The target was a bacterial HIT domain-containing protein, with this sequence: MNQDCIFCKIIAKQIPGKFIQETDDLIVIADIAPKAPIHYLIIPKKHIKNIQSTTDADQAMLGNILLMAKKLSQDLSGSQEFKLVSNNGASVGQSVFHLHVHFLAGKNLHFQV

The starting binder was a nanobody, numbered here sequentially along its chain: EVQLVESGGGLVQPGRSLTLSCAASGFLSRFYARGWYRQAPGKQRELVAAIDSGDTEYADSVKGRFTISRDNAKNSIYLQMNSLRPEDTALYYCARLRPGIGPLRDPVWGQGTQVTVSS

Predicted starting complex, target first:
Amino acid sequence: MNQDCIFCKIIAKQIPGKFIQETDDLIVIADIAPKAPIHYLIIPKKHIKNIQSTTDADQAMLGNILLMAKKLSQDLSGSQEFKLVSNNGASVGQSVFHLHVHFLAGKNLHFQV
Amino acid sequence: EVQLVESGGGLVQPGRSLTLSCAASGFLSRFYARGWYRQAPGKQRELVAAIDSGDTEYADSVKGRFTISRDNAKNSIYLQMNSLRPEDTALYYCARLRPGIGPLRDPVWGQGTQVTVSS
């Protein structure tokens, strides 16, 4: 299948992204339209649509997403507090069908749901 | 900057088929999921189907009857509607979804095309 996924293209370096971190199974990029003073996307390199599509074989990768959030928080220069958001479905705000987790930090992180 | 043009609505008998088309313009139309929503009189607009990167999502009420597809060369999406029922009667909107993490943002909407299923 030809990948039309914007995140797969960024992972393959076919289009530019603002890389913050890269591991064997994840990338972290800055969001192009930030909603917080710090707004990163933690993105598995494996193309999986959403959390509902994962299997038990994905356990290590899913755990590495949370451990990446810990690492990113340790690099913050002010408060190390953060919010993680994952939208899993178009009806709840997922606009790219490749699993990704928003890492949000900095002042004024009030989001109404 | 993004414009969505629907076509293919009409009046059909129950059990018949119809194909909706939506051509998109604008650079960002490729980056985000696109789909079809519908609104019946007196009801809220609801997601029918969405597609991104060959992955799809369907409302439970249309699974097995409707198929969303994408033609990258024409920058278009389609909704094949089979086994139509009177409850599928609605105004159908093409939509491009928008990124967001707070309150849900409305998609970019097309003008809508009417589908009426009636004997």

The site consisted mostly of target loops. The binder's CDR1 and CDR2 gathered around the target's S95, V96 and F97, with binder A33 hydrogen-bonded to S95, backbone to backbone. CDR2 also met the target's H47 and K49, while CDR3 reached toward its K35 and H102. All the structures and outcomes we'll discuss were computed, and experiments might tell a different story.

We began with D52K/D55M in CDR2. Binder D52 lay against target F97 and hydrogen-bonded to its backbone, while D55 bonded to target H47 and touched K49 and F97. With these edits in place, the binder was predicted to bind far worse, and it found no reliable position on the target. Losing both carboxylates plausibly undid those hydrogen bonds, though neither edit could be blamed alone.

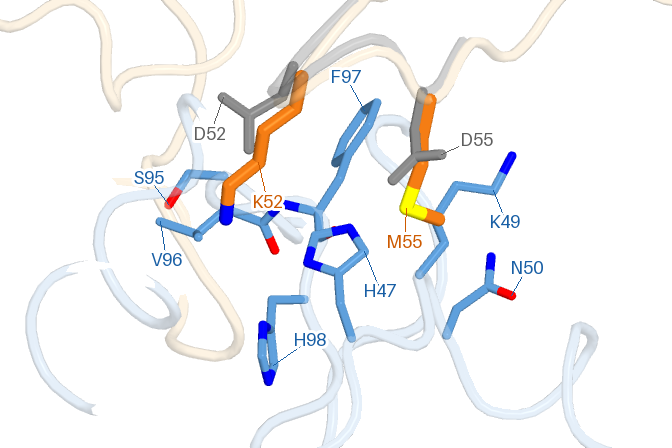
D52K/D55M is laid onto the earlier pose near target H47, K49 and F97, with old side chains gray, new ones orange and target residues blue. Each close-up shows one of several predicted models, with close polar atoms joined by dashes; the text counts only contacts that most of the models share.

Back on the starting design, the next step was I51M/G102R. Binder I51 only grazed target F97, and G102, in CDR3, only grazed F111 and Q112. The variant's modelled binding fell far short of the running best. No dependable pose emerged, and such faint contacts did little to explain why.

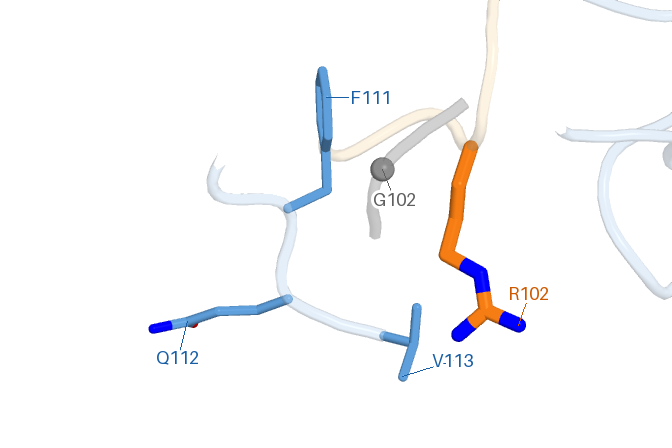
G102R is laid onto the earlier pose beside target F111, Q112 and V113.

Then came F31S/R98K. In CDR1, F31 rested on target I6, while R98 in CDR3 brushed S95. By the model's reckoning, this was a far weaker binder than the running best, and its placement was uncertain. A small, polar serine would probably cover isoleucine poorly, but the lysine may also have contributed.

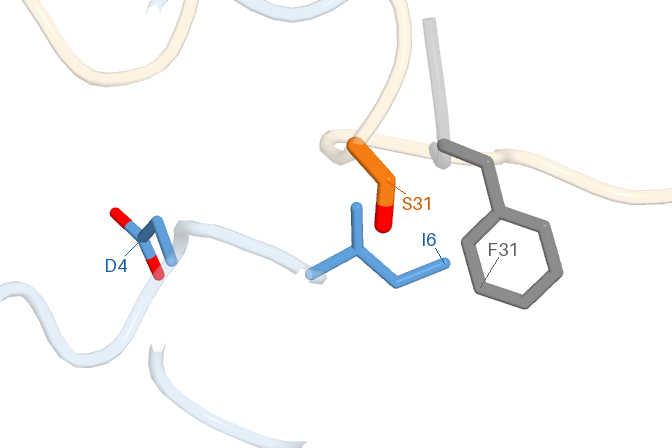
F31S appears with target D4 and I6.

P107E changed a CDR3 proline that had no lasting contact with the target. Once it was introduced, predicted binding weakened sharply, leaving no convincing pose. The contacts offered no explanation, although proline restricts the backbone and may have helped shape the loop.

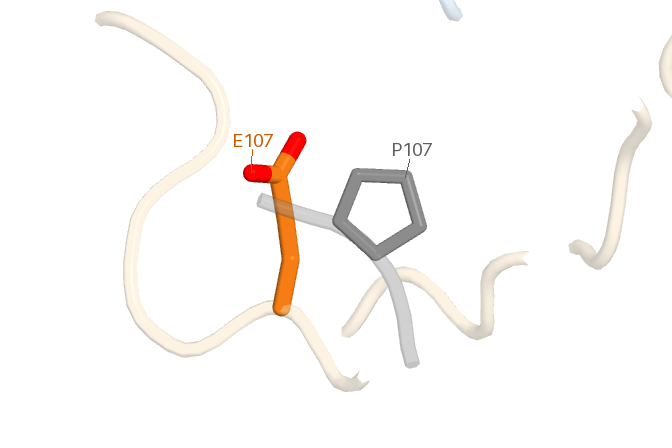
P107E is shown with no target residue near enough to draw.

L97M/P99S was also in CDR3, where L97 sat against target A90 and S95, and P99 just reached S95. In terms of predicted binding, the pair made the binder inferior to the running best. M97 kept leucine's partners, S99 skimmed target D31, K35 and S95, and binder E57 gained a salt bridge to K49 and contact with F97. Those gains left the decline unexplained; perhaps the loop had become too flexible.

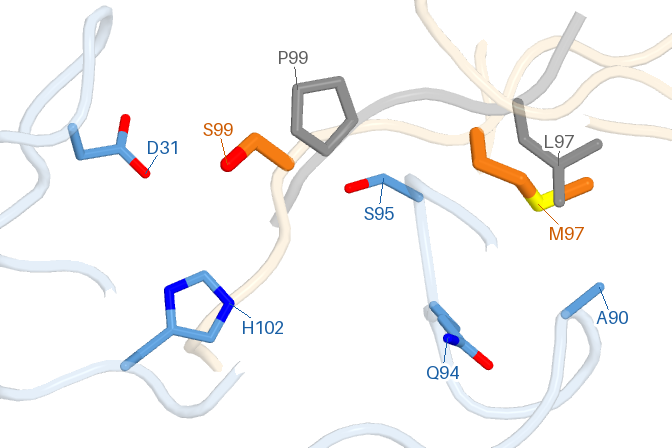
L97M/P99S appears with target D31, A90 and S95.

Next was E57W in CDR2. The glutamate lay along target G89 and A90 and hydrogen-bonded to the A90 backbone. Under this edit, the computed interaction was strongly disfavoured, with no trustworthy pose. A bulky indole probably could neither replace that bond nor fit so close to the target's main chain.

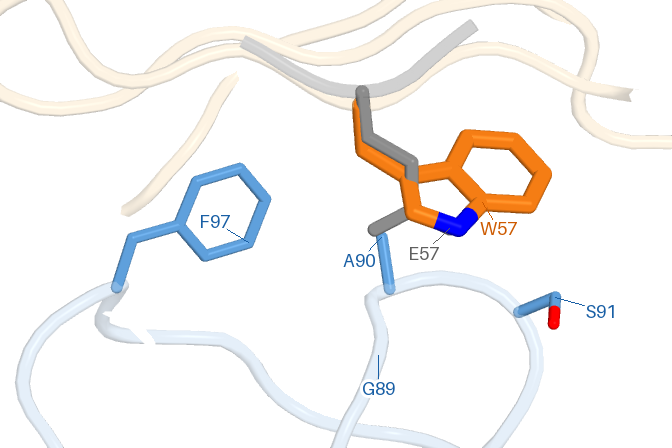
E57W is shown beside target G89, A90, S91 and F97.

D55T replaced the CDR2 aspartate that bonded to target H47 and touched K49 and F97. With threonine there, the binder was expected to bind far worse than the running best. It could not be placed with any certainty, which suggested that a short, neutral side chain was a poor substitute for an acid beside histidine and lysine.

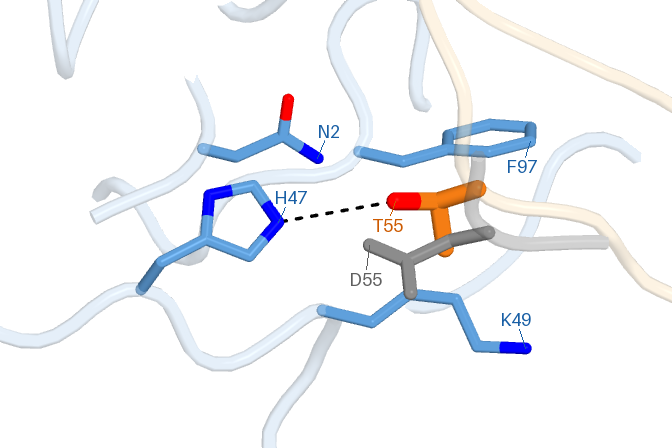
D55T appears with target H47, K49 and F97.

The following step took L97M alone, replacing the leucine against target A90 and S95. In the prediction, this variant underperformed the running best, still the starting design. M97 kept S95 but lost A90, while binder E57 picked up target F97. Branched leucine may have fitted this version of the loop better than flexible methionine.

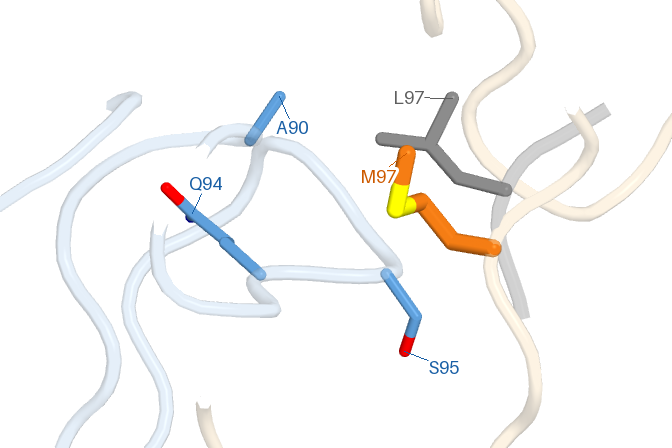
L97M is shown beside target A90, Q94 and S95.

G100P changed a CDR3 glycine whose backbone hydrogen-bonded to target N87. By the model's reckoning, the variant was a stronger binder, and it became the running best. P100 gave up that bond and settled against target V96. Binder L47, in the framework, gained target A90, and E57 formed a salt bridge with K49. Meanwhile, binder A50 left F97, E57 stopped packing against A90, and D55 lost its bond to H47. Proline plausibly stiffened the loop while offering valine a compact, nonpolar neighbour.

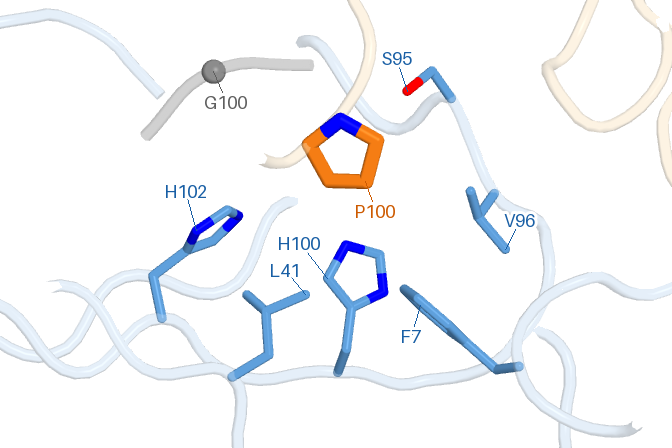
G100P is shown with the old binder laid onto the new pose, near target L41, V96, H100 and H102.

From that design, P100R exchanged the proline on target V96 for arginine. When it was introduced, predicted binding dropped steeply, and no pose was credible. A long, charged side chain probably suited this partly hydrophobic spot poorly, and the ring's restraint was gone too.

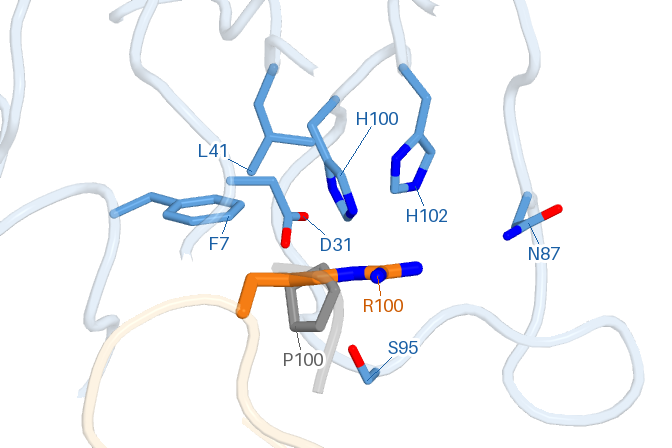
P100R appears among target F7, D31, L41, H100 and H102.

T56W/P100Q altered that same proline on V96, along with a CDR2 threonine whose backbone bonded to target K49. For modelled binding, the pair left the binder inferior to the running best. W56 kept the backbone bond, while Q100 touched target G93 and bonded through its backbone to N87. The binder shifted, bringing its F27, L28 and F31 onto target I32, but separating F31 from K9 and L47 from A90 and S91. The new seating was presumably less favourable, and either edit could have caused it.

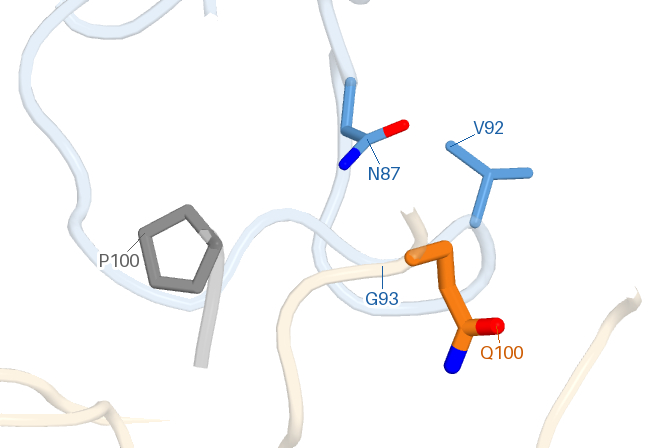
P100Q is shown with the old binder laid onto the new pose, near target N87, V92 and G93.

Then came I101K. In the running best, this CDR3 isoleucine nestled against target D31, H39 and L41. With lysine there, the modelled interaction was heavily disfavoured and had no reliable geometry. Despite the nearby aspartate, the likely difficulty was burying a charge beside leucine.

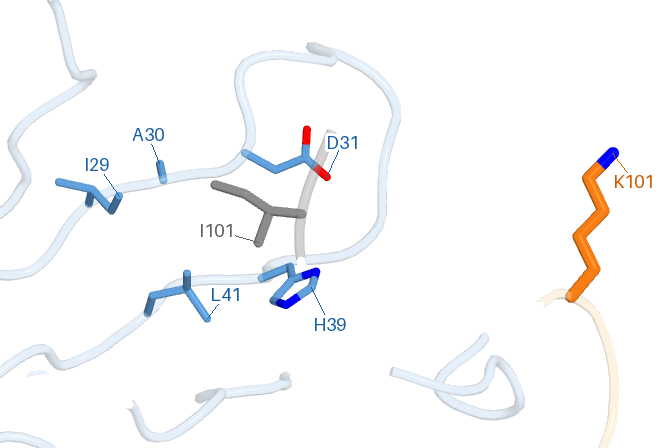
I101K is laid onto the earlier pose near target I29, D31, H39 and L41.

D55E/L97M came next, again on the G100P design. Binder D55 touched target K49 and F97, and L97 touched A90 and S95. With both edits in place, the binder was predicted to bind better, and both were carried forward. E55 stayed against K49 and restored the hydrogen bond to H47, though it left F97, and M97 kept only A90. Elsewhere, binder Y32 gained target I6, D52 lost V96, and R70 lost its salt bridge to D4. Glutamate's extra reach may have helped, but it was never tried alone, and methionine might have behaved differently with P100 present.

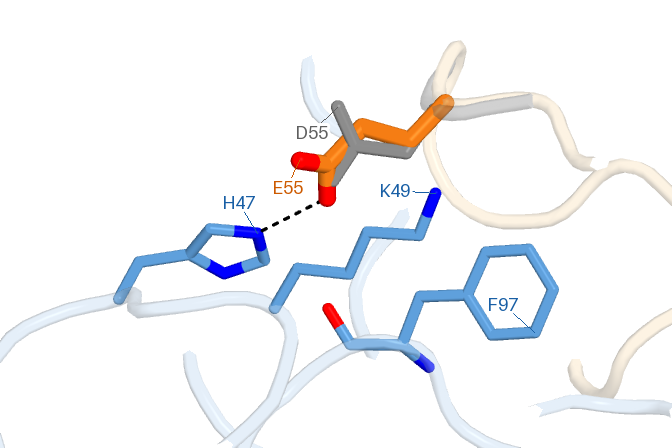
D55E appears with target H47, K49 and F97.

On this new running best, R98P replaced a CDR3 arginine that bonded through its backbone to target S95 and sat near the like charge of K35. The variant's computed binding underperformed the running best by a wide margin. P98 kept the backbone bond, binder M97 moved from A90 to S95, P100 gained L41, and R70 regained its salt bridge to D4. These contacts did not explain so large a loss. Possibly proline strained the loop, outweighing any relief from repulsion.

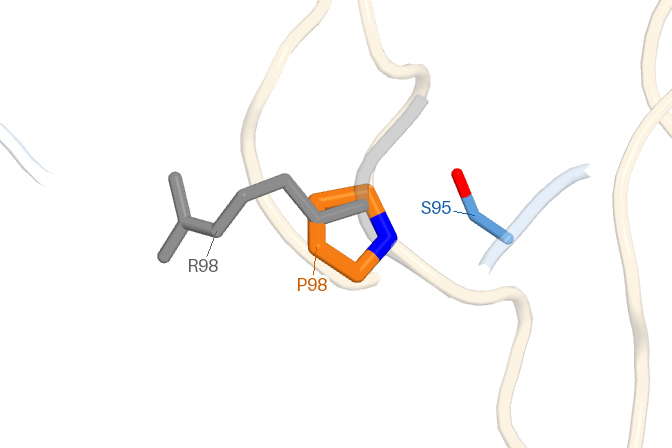
R98P is shown beside target S95.

R98P/I101V changed the same arginine, by target S95 and K35, and shortened the isoleucine lying on D31 and L41. The model judged this a far weaker binder than the running best. P98 again held S95, and V101 touched D31, H39 and L41. Binder M97 and R70 rearranged much as before, and R105 lost its salt bridge to target D31. Since R98P alone had produced a large decline, this said little about valine.

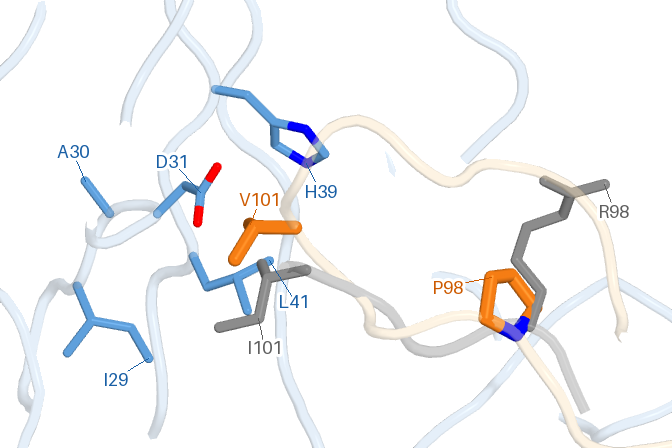
R98P/I101V appears with target I29, D31, H39 and L41.

D52Y/R105D spanned CDR2 and CDR3. Binder D52 held target F97 through packing and a bond to its backbone, while R105 formed a salt bridge with D31 and lay against the similarly charged K35. Once these edits were introduced, expected binding weakened greatly, and no clear pose remained. Tyrosine may have crowded F97, and aspartate may have repelled D31, but the effects could not be separated.

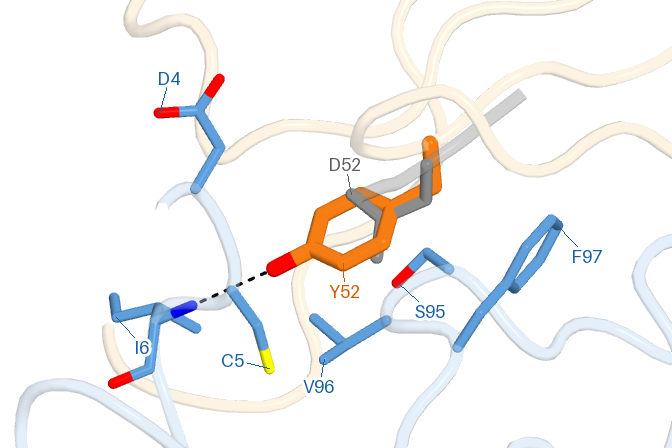
D52Y is shown near target C5, I6, V96 and F97.

P99S/I101V replaced the CDR3 proline that grazed target S95 and the isoleucine against D31 and L41. In terms of predicted binding, it made the binder far inferior to the running best. S99 had no persistent contact, and V101 moved to target I6, F7 and I10. Binder R98 gained bonds to target D31 and A33, and binder A50 met F97. However, binder Y32 lost I6 and V96, and binder A33 lost its backbone bond to S95. Together, the edits seemed to rearrange CDR3 at the expense of CDR1's hold.

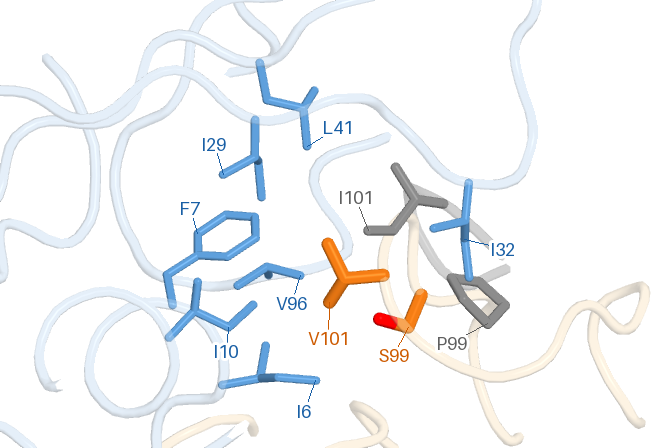
P99S/I101V is shown with the old binder laid onto the new pose, near target I6, F7, I10 and L41.

The best design overall therefore carried D55E/L97M/G100P. It was predicted to bind far better than the start, with a confidently modelled interface.

Its sequence was: EVQLVESGGGLVQPGRSLTLSCAASGFLSRFYARGWYRQAPGKQRELVAAIDSGETEYADSVKGRFTISRDNAKNSIYLQMNSLRPEDTALYYCARMRPPIGPLRDPVWGQGTQVTVSS

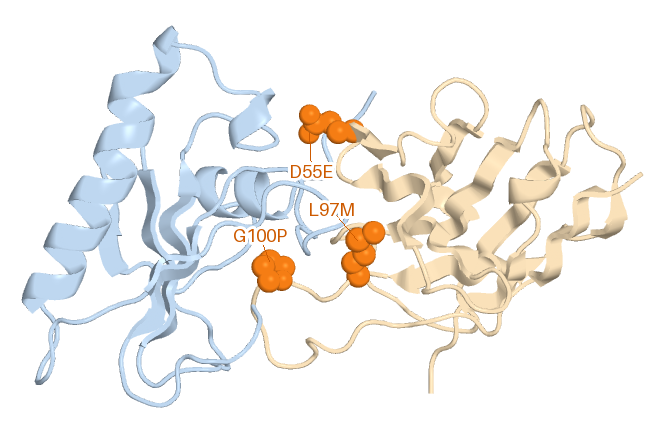
The whole complex shows the target in pale blue and the binder in pale orange, with the D55E/L97M/G100P side chains as orange spheres.

So what did this target want from a binder? The predictions favoured a close hold on its S95 to F97 loop, through the binder's A33 backbone, D52 against F97, and Y32 and a compact proline at 100 against V96. Aromatic F31 covered the target's I6 and I15 alongside. In CDR2 they favoured acids: aspartate at 52, glutamate at 55 reaching target H47 and K49, and glutamate at 57 meeting K49 and the A90 backbone. In CDR3, the preferred design kept nonpolar I101 on target L41 and positive R105 by D31. Methionine at 97 was favoured only in company with E55 and P100.

The predictions argued against removing the CDR2 acids, placing positive charges at binder positions 100 or 101, putting proline at 98, or exchanging P107 for glutamate. Proline's value depended on where it sat, and the shape of CDR3 appeared to matter even where it did not touch the target.